Redesigning a minibinder against an archaeal NYN domain-containing protein

The target is an NYN domain-containing protein from Archaea: MFPGSTLLENLSRYYIGISYLRKVPSNWFEVIQKIRSSKKDIYILQLINLSSFYSFRQLLFSIYNVLSSFEYGFSRLKNPSNELLLVVSGEDQFSRAVERCGVEVGSEAILVLATKDLKSFYETISDLSQRFGGLLYITPPYLDKSMSKAEKQAIENGALIYL

The starting binder is: SLEDLFSKFFSSFEDLFSKLFSSSSSSSSDPSFFFISISDEELDSAMRPFFLMKLAAKENGKDSELVKEFKKEFKKFLDALYEED

Predicted starting complex, target first:
Amino acid sequence: MFPGSTLLENLSRYYIGISYLRKVPSNWFEVIQKIRSSKKDIYILQLINLSSFYSFRQLLFSIYNVLSSFEYGFSRLKNPSNELLLVVSGEDQFSRAVERCGVEVGSEAILVLATKDLKSFYETISDLSQRFGGLLYITPPYLDKSMSKAEKQAIENGALIYL
Amino acid sequence: SLEDLFSKFFSSFEDLFSKLFSSSSSSSSDPSFFFISISDEELDSAMRPFFLMKLAAKENGKDSELVKEFKKEFKKFLDALYEED
């Protein structure tokens, strides 16, 4: 046991999974809602339209921004999954965030899962894999020292949404 | 200063991000998912400078000169760190 350690000081962890969905099926909403309701340890379970954001950097920043905002009480919505759409889109209204970054049947998407329990994480990705044919590993892109003006603006918008 | 806070934020974030990409990891429980494990402490360390700016902006109002300066410094920092395509 570490010096100064207590049960309250045992570090909790977020377990985050990111996957690529080649083709969003027509029942995607029903599947997502069923899985969300079946496990209380799911923090984020969200599909994001692949064409709606600019980079893996933006996505990771957005995920961390959501998690930290809920930890510190700066979140705008009750649901971290919905908050992720807000941050990725840079919109201050959820309906506009859904319009910009929500998935469409037949299109490509990124799936984001975050849990605070490792067992729940693996059970959930197993369930997702069974229900969503076509989940594929995404290789993180090589870190580029360049950003387009649009990518910079998108990262800025997500960073400043809470101000 | 705002410049110092942004420098800390991006340095911490880039280190964490780079560490995640260099790890060929860990357990191979499901090949369909890219996996990240991050403690509350690691997340807090990476995001704390940014959280402090959010708190300062909340206390001074979103139209305040402090928030305007924050937005300007953030743009400057991104421009200094990354080239435009």

Nothing here has been assayed; the structures and all effects on binding are a model's predictions.

Round 1 makes p.Leu43Val + p.Asp44Glu in the binder's second helix, and expected binding stays about level with the starting design. Val43 reaches the same target residues as the leucine: Tyr14, Tyr64 and Leu67. Glu44 keeps the hydrogen bond to target Tyr72 and also rests against it. Both changes preserve the local chemistry, which probably explains the tie. The starting design remains the incumbent.

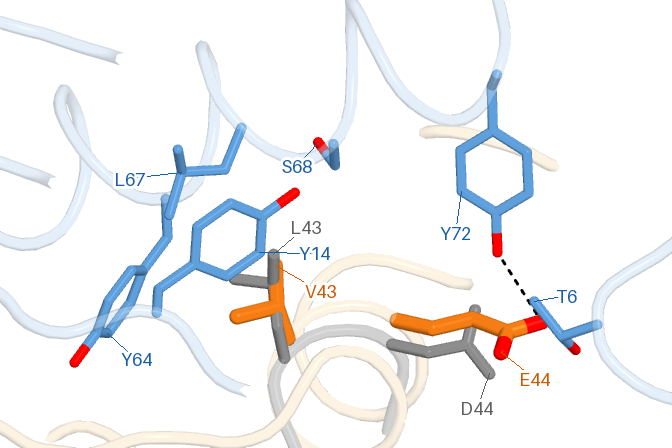
Changes p.Leu43Val + p.Asp44Glu near target Tyr14, Tyr64, Leu67 and Tyr72, with old side chains gray, new ones orange and target residues blue. In every panel, a dashed line is a polar contact in that particular model; the text goes by what most predictions agree on, which may be fewer bonds.

Round 2, p.Asp30Ile + p.Glu41Thr, is expected to give a weaker binder. In the loop before the binder's strand, Asp30 touches target Ile125 and hydrogen-bonds to Ser129; isoleucine cannot make that bond and moves to target Tyr122. In the second helix, the shorter Thr41 loses target Leu11. Either loss could be responsible.

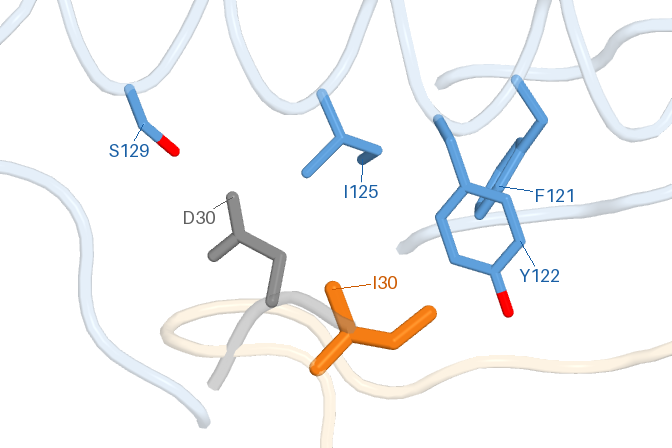
Change p.Asp30Ile with target Tyr122, Ile125 and Ser129.

Round 3 introduces p.Asp40Lys + p.Lys58Phe, both in the second helix, and the result is expected to be a stronger binder. Asp40 has a salt bridge to target Lys116 but sits close to the like-charged target Glu71. Lys40 gives up that bridge and lies against target Glu9 and Glu71, keeping the backbone hydrogen bond to Ser12. Lys58 only grazes target Phe74, and Phe58 has no lasting contact here. Relief of charge repulsion is a plausible cause, though neither change is tested alone. Both enter the incumbent.

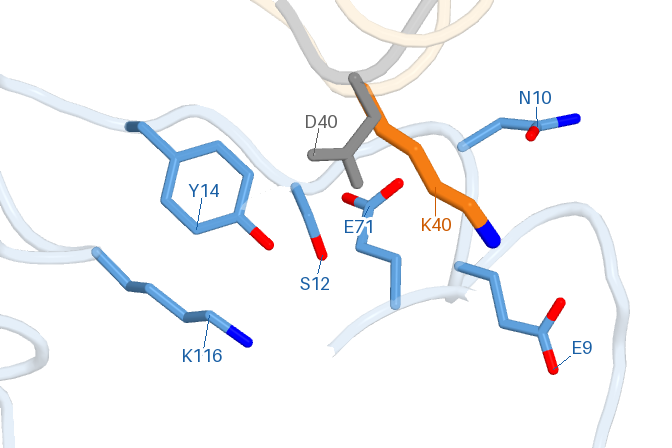
Change p.Asp40Lys with target Glu9, Ser12, Glu71 and Lys116.

With p.Ser27Thr + p.Phe50Tyr, round 4 yields what is expected to be a weaker binder. Loop position 27 stays off the target either way. In the second helix, Phe50 lies against target Phe61, whereas Tyr50 sits on target Ala159 and hydrogen-bonds to its backbone. The new bond may be poor compensation for the lost contact between aromatic rings.

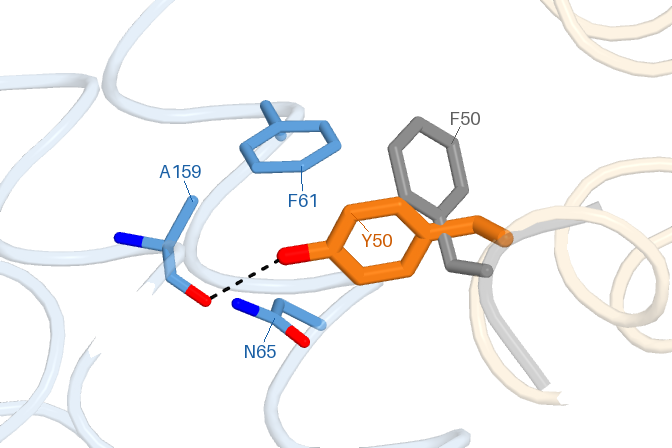
Change p.Phe50Tyr with target Phe61, Asn65 and Ala159.

Round 5 tries p.Ser32Pro + p.Phe74Leu, with little difference in expected binding. In the binder's loop, Pro32 retains the backbone hydrogen bond to target Ser19 and shifts from target Leu135 to Leu136. In the third helix, Leu74 covers target Ala159 and Leu160 just as phenylalanine does, so an aromatic ring seems dispensable there. The incumbent stays.

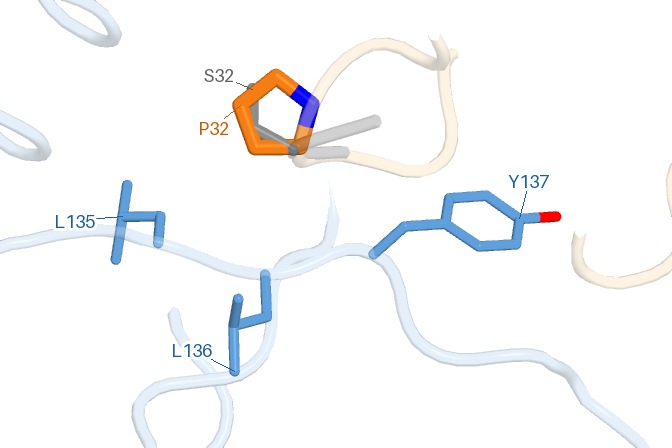
Change p.Ser32Pro with target Leu135, Leu136 and Tyr137.

In round 6, p.Lys40Pro + p.Leu43Ile is expected to be a weaker binder. Ile43 keeps the leucine's partners, but Pro40, at the start of the second helix, only skims the target. It loses the backbone hydrogen bond to target Ser12 and the firm contacts with Glu9 and Glu71. Proline has neither a backbone NH nor a positive charge, making it the likelier cause.

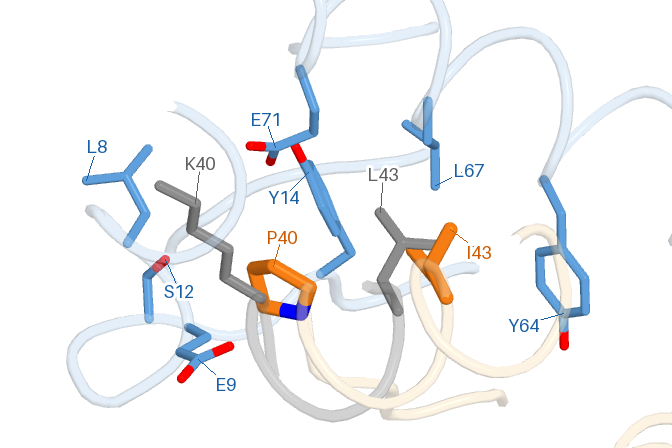
Changes p.Lys40Pro + p.Leu43Ile with target Glu9, Ser12, Tyr14, Tyr64 and Glu71.

Round 7 brings p.Glu14Tyr + p.Asp30Trp, and a weaker binder is expected. In the incumbent, Glu14 of the first helix forms a salt bridge with target Arg57; the uncharged tyrosine finds no replacement partner. Loop position 30 has no persistent contact before or after. The missing bridge is the most visible explanation, although a large exposed tryptophan could also contribute.

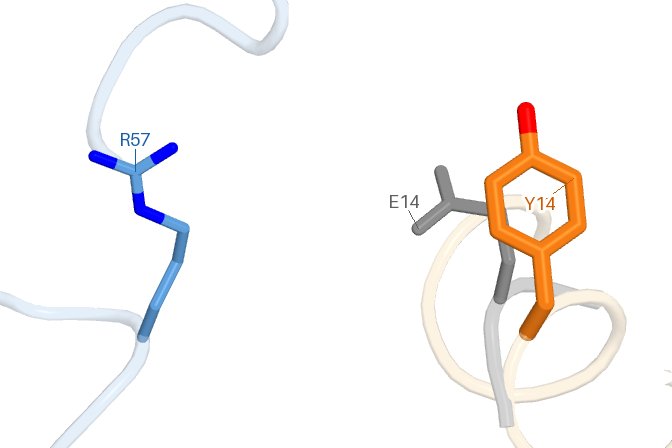
Change p.Glu14Tyr with target Arg57.

For round 8 the changes are p.Glu41Ala + p.Glu83Phe, and the variant is expected to bind about as well as the incumbent. Both glutamates are marginal to the interface. Ala41 in the second helix gains a backbone hydrogen bond with target Asn10, and Phe83 in the third settles against target Met147 and Lys152. These extra peripheral contacts bring no evident benefit, and neither change is kept.

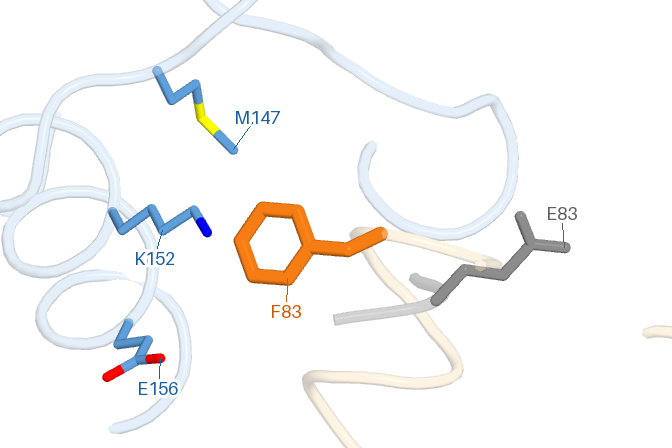
Change p.Glu83Phe with target Met147, Lys152 and Glu156, the old binder overlaid on the new pose.

Round 9, p.Leu20Gln + p.Leu43Ile, also leaves expected binding essentially unchanged, so the incumbent holds. Leu20 in the first helix only brushes target Tyr64, so little is lost when glutamine lets go. Ile43 again meets target Tyr14, Tyr64 and Leu67. That patch appears to accept several aliphatic shapes, which strengthens the case against proline in round 6.

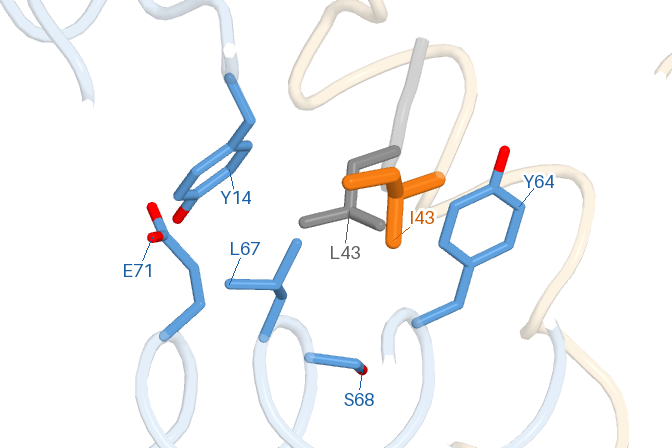
Change p.Leu43Ile with target Tyr14, Tyr64 and Leu67.

Round 10 puts p.Ser37Gln + p.Ile38Gly into the binder's strand, and this is expected to be a much weaker binder. Gln37 stays against target Tyr15 but loses serine's hydrogen bonds to target Arg13, and the salt bridge from binder Glu42 to that arginine goes too. Gly38 keeps the backbone pairing with target Tyr14 but has no side chain to reach Tyr64. Glycine also tends to destabilize strands, so both changes may do damage.

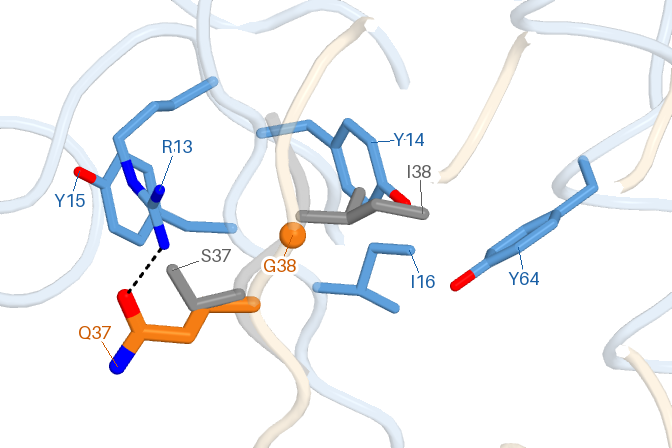
Changes p.Ser37Gln + p.Ile38Gly with target Arg13, Tyr14, Tyr15 and Tyr64.

Round 11 puts p.Phe17Leu + p.Lys19Glu into the first helix, and this is expected to be a stronger binder. Phe17 contacts target Arg57, Leu60 and Phe61, while Leu17 contacts Phe56 and Arg57. Position 19 stays clear of the target. Elsewhere, binder Phe10 reaches target Ile155, and binder Lys54 trades a hydrogen bond to the target's Tyr162 backbone for bonds to Asn65 and Ser69. The smaller side chain may let the helices seat better, but the contacts do not settle it. Both changes are carried forward.

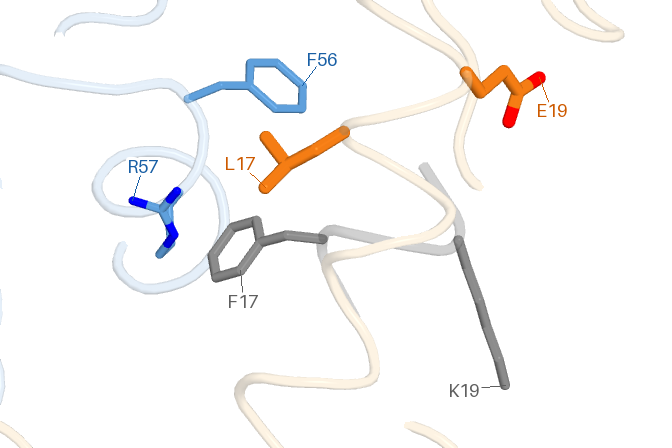
Changes p.Phe17Leu + p.Lys19Glu with target Phe56 and Arg57, the old binder overlaid on the new pose.

Round 12 combines p.Ser32Pro + p.Asp85Asn, for what is expected to be a weaker binder. In this incumbent, Ser32 hydrogen-bonds to the backbone of target Leu136 and Ile138 as well as to Ser19. Proline retains only the Ser19 bond, while the terminal residue 85 is away from the target in both forms. Serine has more to lose now than in round 5, which could explain the different outcome.

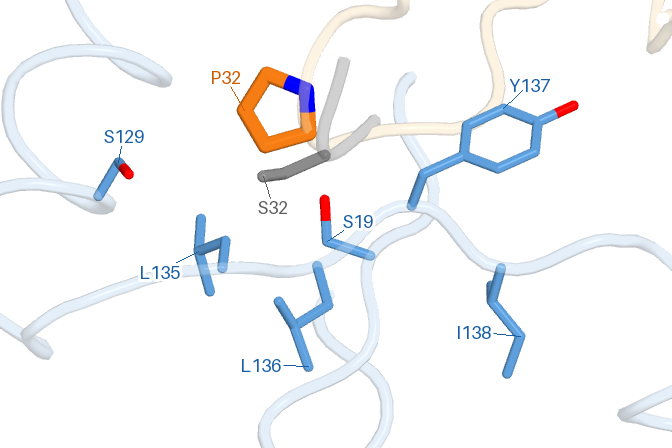
Change p.Ser32Pro with target Ser19, Leu136 and Ile138.

The variant in round 13, p.Phe13Leu + p.Phe33Tyr, is expected to be a weaker binder. In the first helix, Leu13 keeps target Phe61 but loses Leu60 and Tyr64. Just before the strand, Phe33 occupies a largely hydrophobic site formed by target Gly17, Ser19, Leu111, Ile125, Leu128 and Leu136. Tyr33 touches only target Phe121 and Ile125, perhaps because its hydroxyl is awkward to bury. This round cannot separate the two changes.

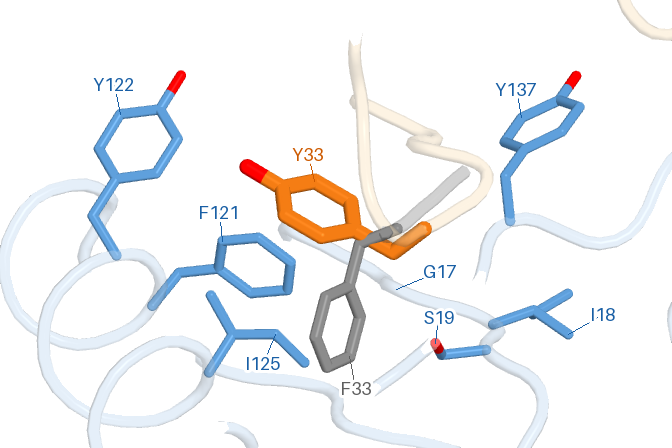
Change p.Phe33Tyr with target Gly17, Ser19, Phe121 and Ile125.

From p.Leu17Gln + p.Phe35Trp in round 14, a much weaker binder is expected. Gln17 stays beside target Phe56 but loses Arg57, and places a polar amide where a hydrophobic side chain sat. On the strand, the bulkier Trp35 keeps target Leu118 and Phe121 but loses Tyr15. Both substitutions plausibly spoil a close fit.

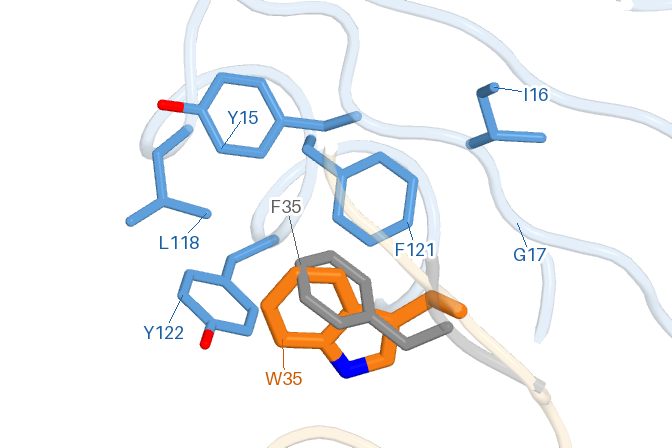
Change p.Phe35Trp with target Tyr15, Leu118 and Phe121.

Round 15 tests p.Phe13Leu + p.Ser37Glu, which is expected to be a stronger binder. Leu13 retains only target Leu60, giving up Phe61 and Tyr64. On the strand, Glu37 replaces serine's hydrogen bonds to target Arg13 with a salt bridge and still rests against Tyr15, while binder Ile38 gains side-chain contact with target Tyr14. The charge pairing, unavailable to glutamine in round 10, is an attractive but unproven explanation. Both changes join the incumbent, and leucine's presence here casts suspicion on Tyr33 in round 13.

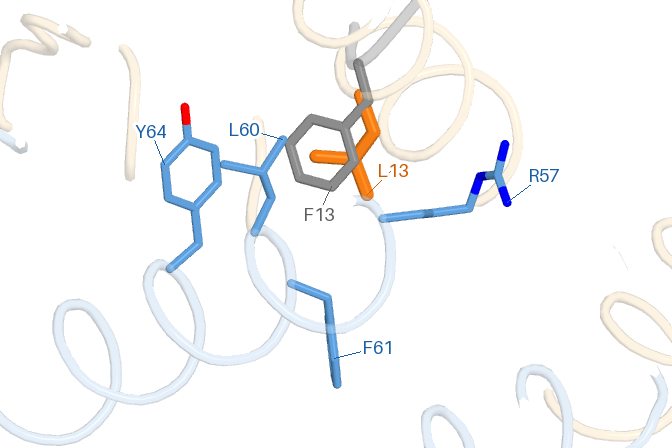
Change p.Phe13Leu with target Arg57, Leu60, Phe61 and Tyr64.

Round 16, p.Phe33Tyr + p.Lys71Val, is expected to bind much like the incumbent and is not kept. Tyr33 again leaves target Gly17, Ser19 and Leu111 for Phe121, holding on to Ile125. In the third helix, Val71 keeps target Leu160 but loses Leu163. The contacts do not explain the tie: either valine compensates in some way, or tyrosine costs little in this background.

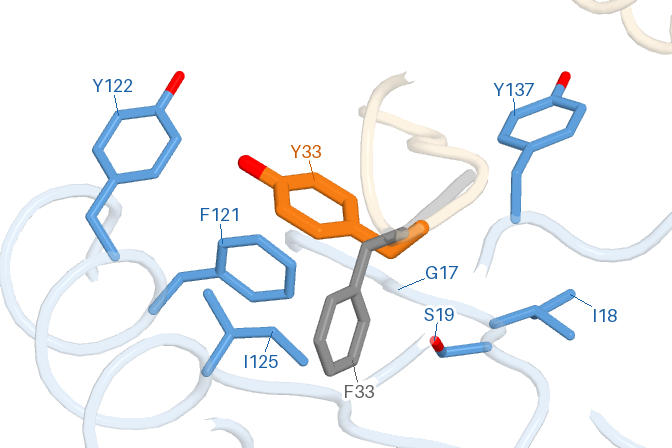
Change p.Phe33Tyr with target Gly17, Ile18, Ser19, Phe121 and Ile125.

Round 17 pairs p.Phe33Tyr + p.Glu83Pro, and the expectation is a much weaker binder. Tyr33 shifts as before. Glu83 has no stable partner, and Pro83 makes only glancing contact with target Ser146, Met147 and Lys152, while neighboring binder Tyr82 loses target Ser148. Since the same tyrosine is tolerated in round 16, proline may be distorting the end of the third helix.

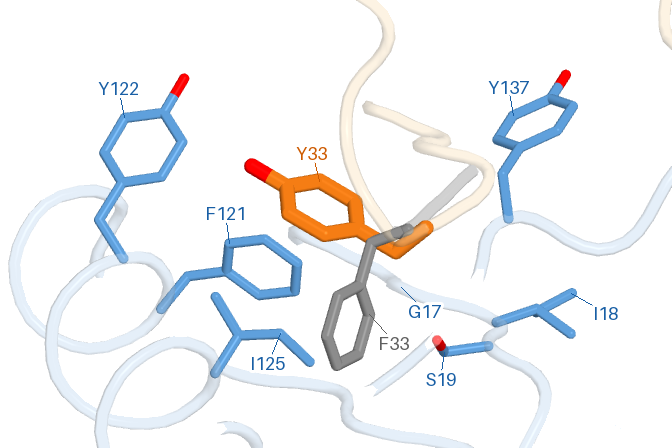
Change p.Phe33Tyr with target Ser19, Phe121 and Ile125.

Round 18 makes p.Leu55Gln + p.Asp85Asn, and the design is expected to be a weaker binder. Leu55 in the second helix lies against target Phe74, which the polar glutamine hardly reaches. Asn85 gains a contact with target Met147 that aspartate lacks. Lost hydrophobic contact is a reasonable explanation, but Asn85 also appears in the weaker variant of round 12 and cannot be cleared.

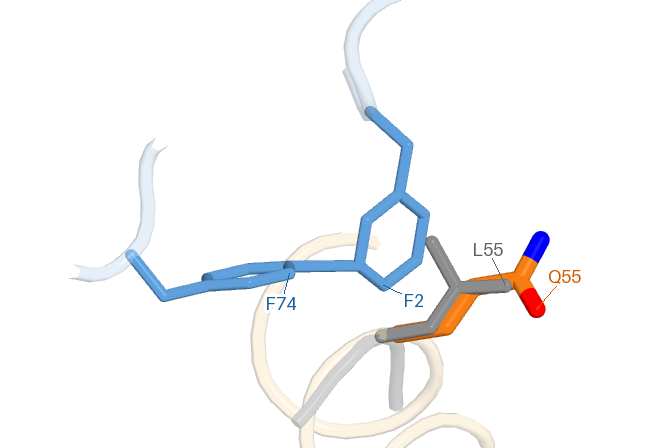
Change p.Leu55Gln with target Phe2 and Phe74.

The best design overall is the incumbent from round 15, carrying p.Phe13Leu + p.Phe17Leu + p.Lys19Glu + p.Ser37Glu + p.Asp40Lys + p.Lys58Phe. It is expected to be a much stronger binder than the starting design, and its interface is predicted with confidence.

Its sequence is: SLEDLFSKFFSSLEDLLSELFSSSSSSSSDPSFFFIEISKEELDSAMRPFFLMKLAAFENGKDSELVKEFKKEFKKFLDALYEED

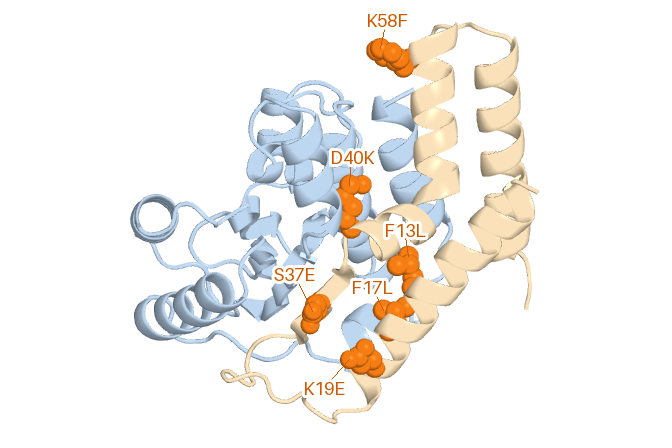
The final complex, with the target pale blue, the binder pale orange and side chains that differ from the start as orange spheres.

For this target, the predictions favor a binder strand whose residues 34, 36 and 38 pair through the backbone with target Ile18, Ile16 and Tyr14. Around it they favor hydrophobic side chains: phenylalanine at binder positions 33 and 35, isoleucine at 38, and leucine, valine or isoleucine at 43. On the helices, leucine suits binder positions 13 and 17, against target Phe56, Arg57 and Leu60, while binder Phe50 and Leu55 cover target Phe61 and Phe74 respectively. The favored charges are complementary, with binder Glu14 facing target Arg57, binder Glu37 facing Arg13, and binder Lys40 facing Glu71.

The predictions argue against glycine in the strand, proline at binder positions 40 and 83, glutamine at 17 or 55, and larger or more polar rings at 35 and 50. Proline at 32 and tyrosine at 33 do no better than tie. Because every change is tested with a partner, these preferences for single positions remain inferences.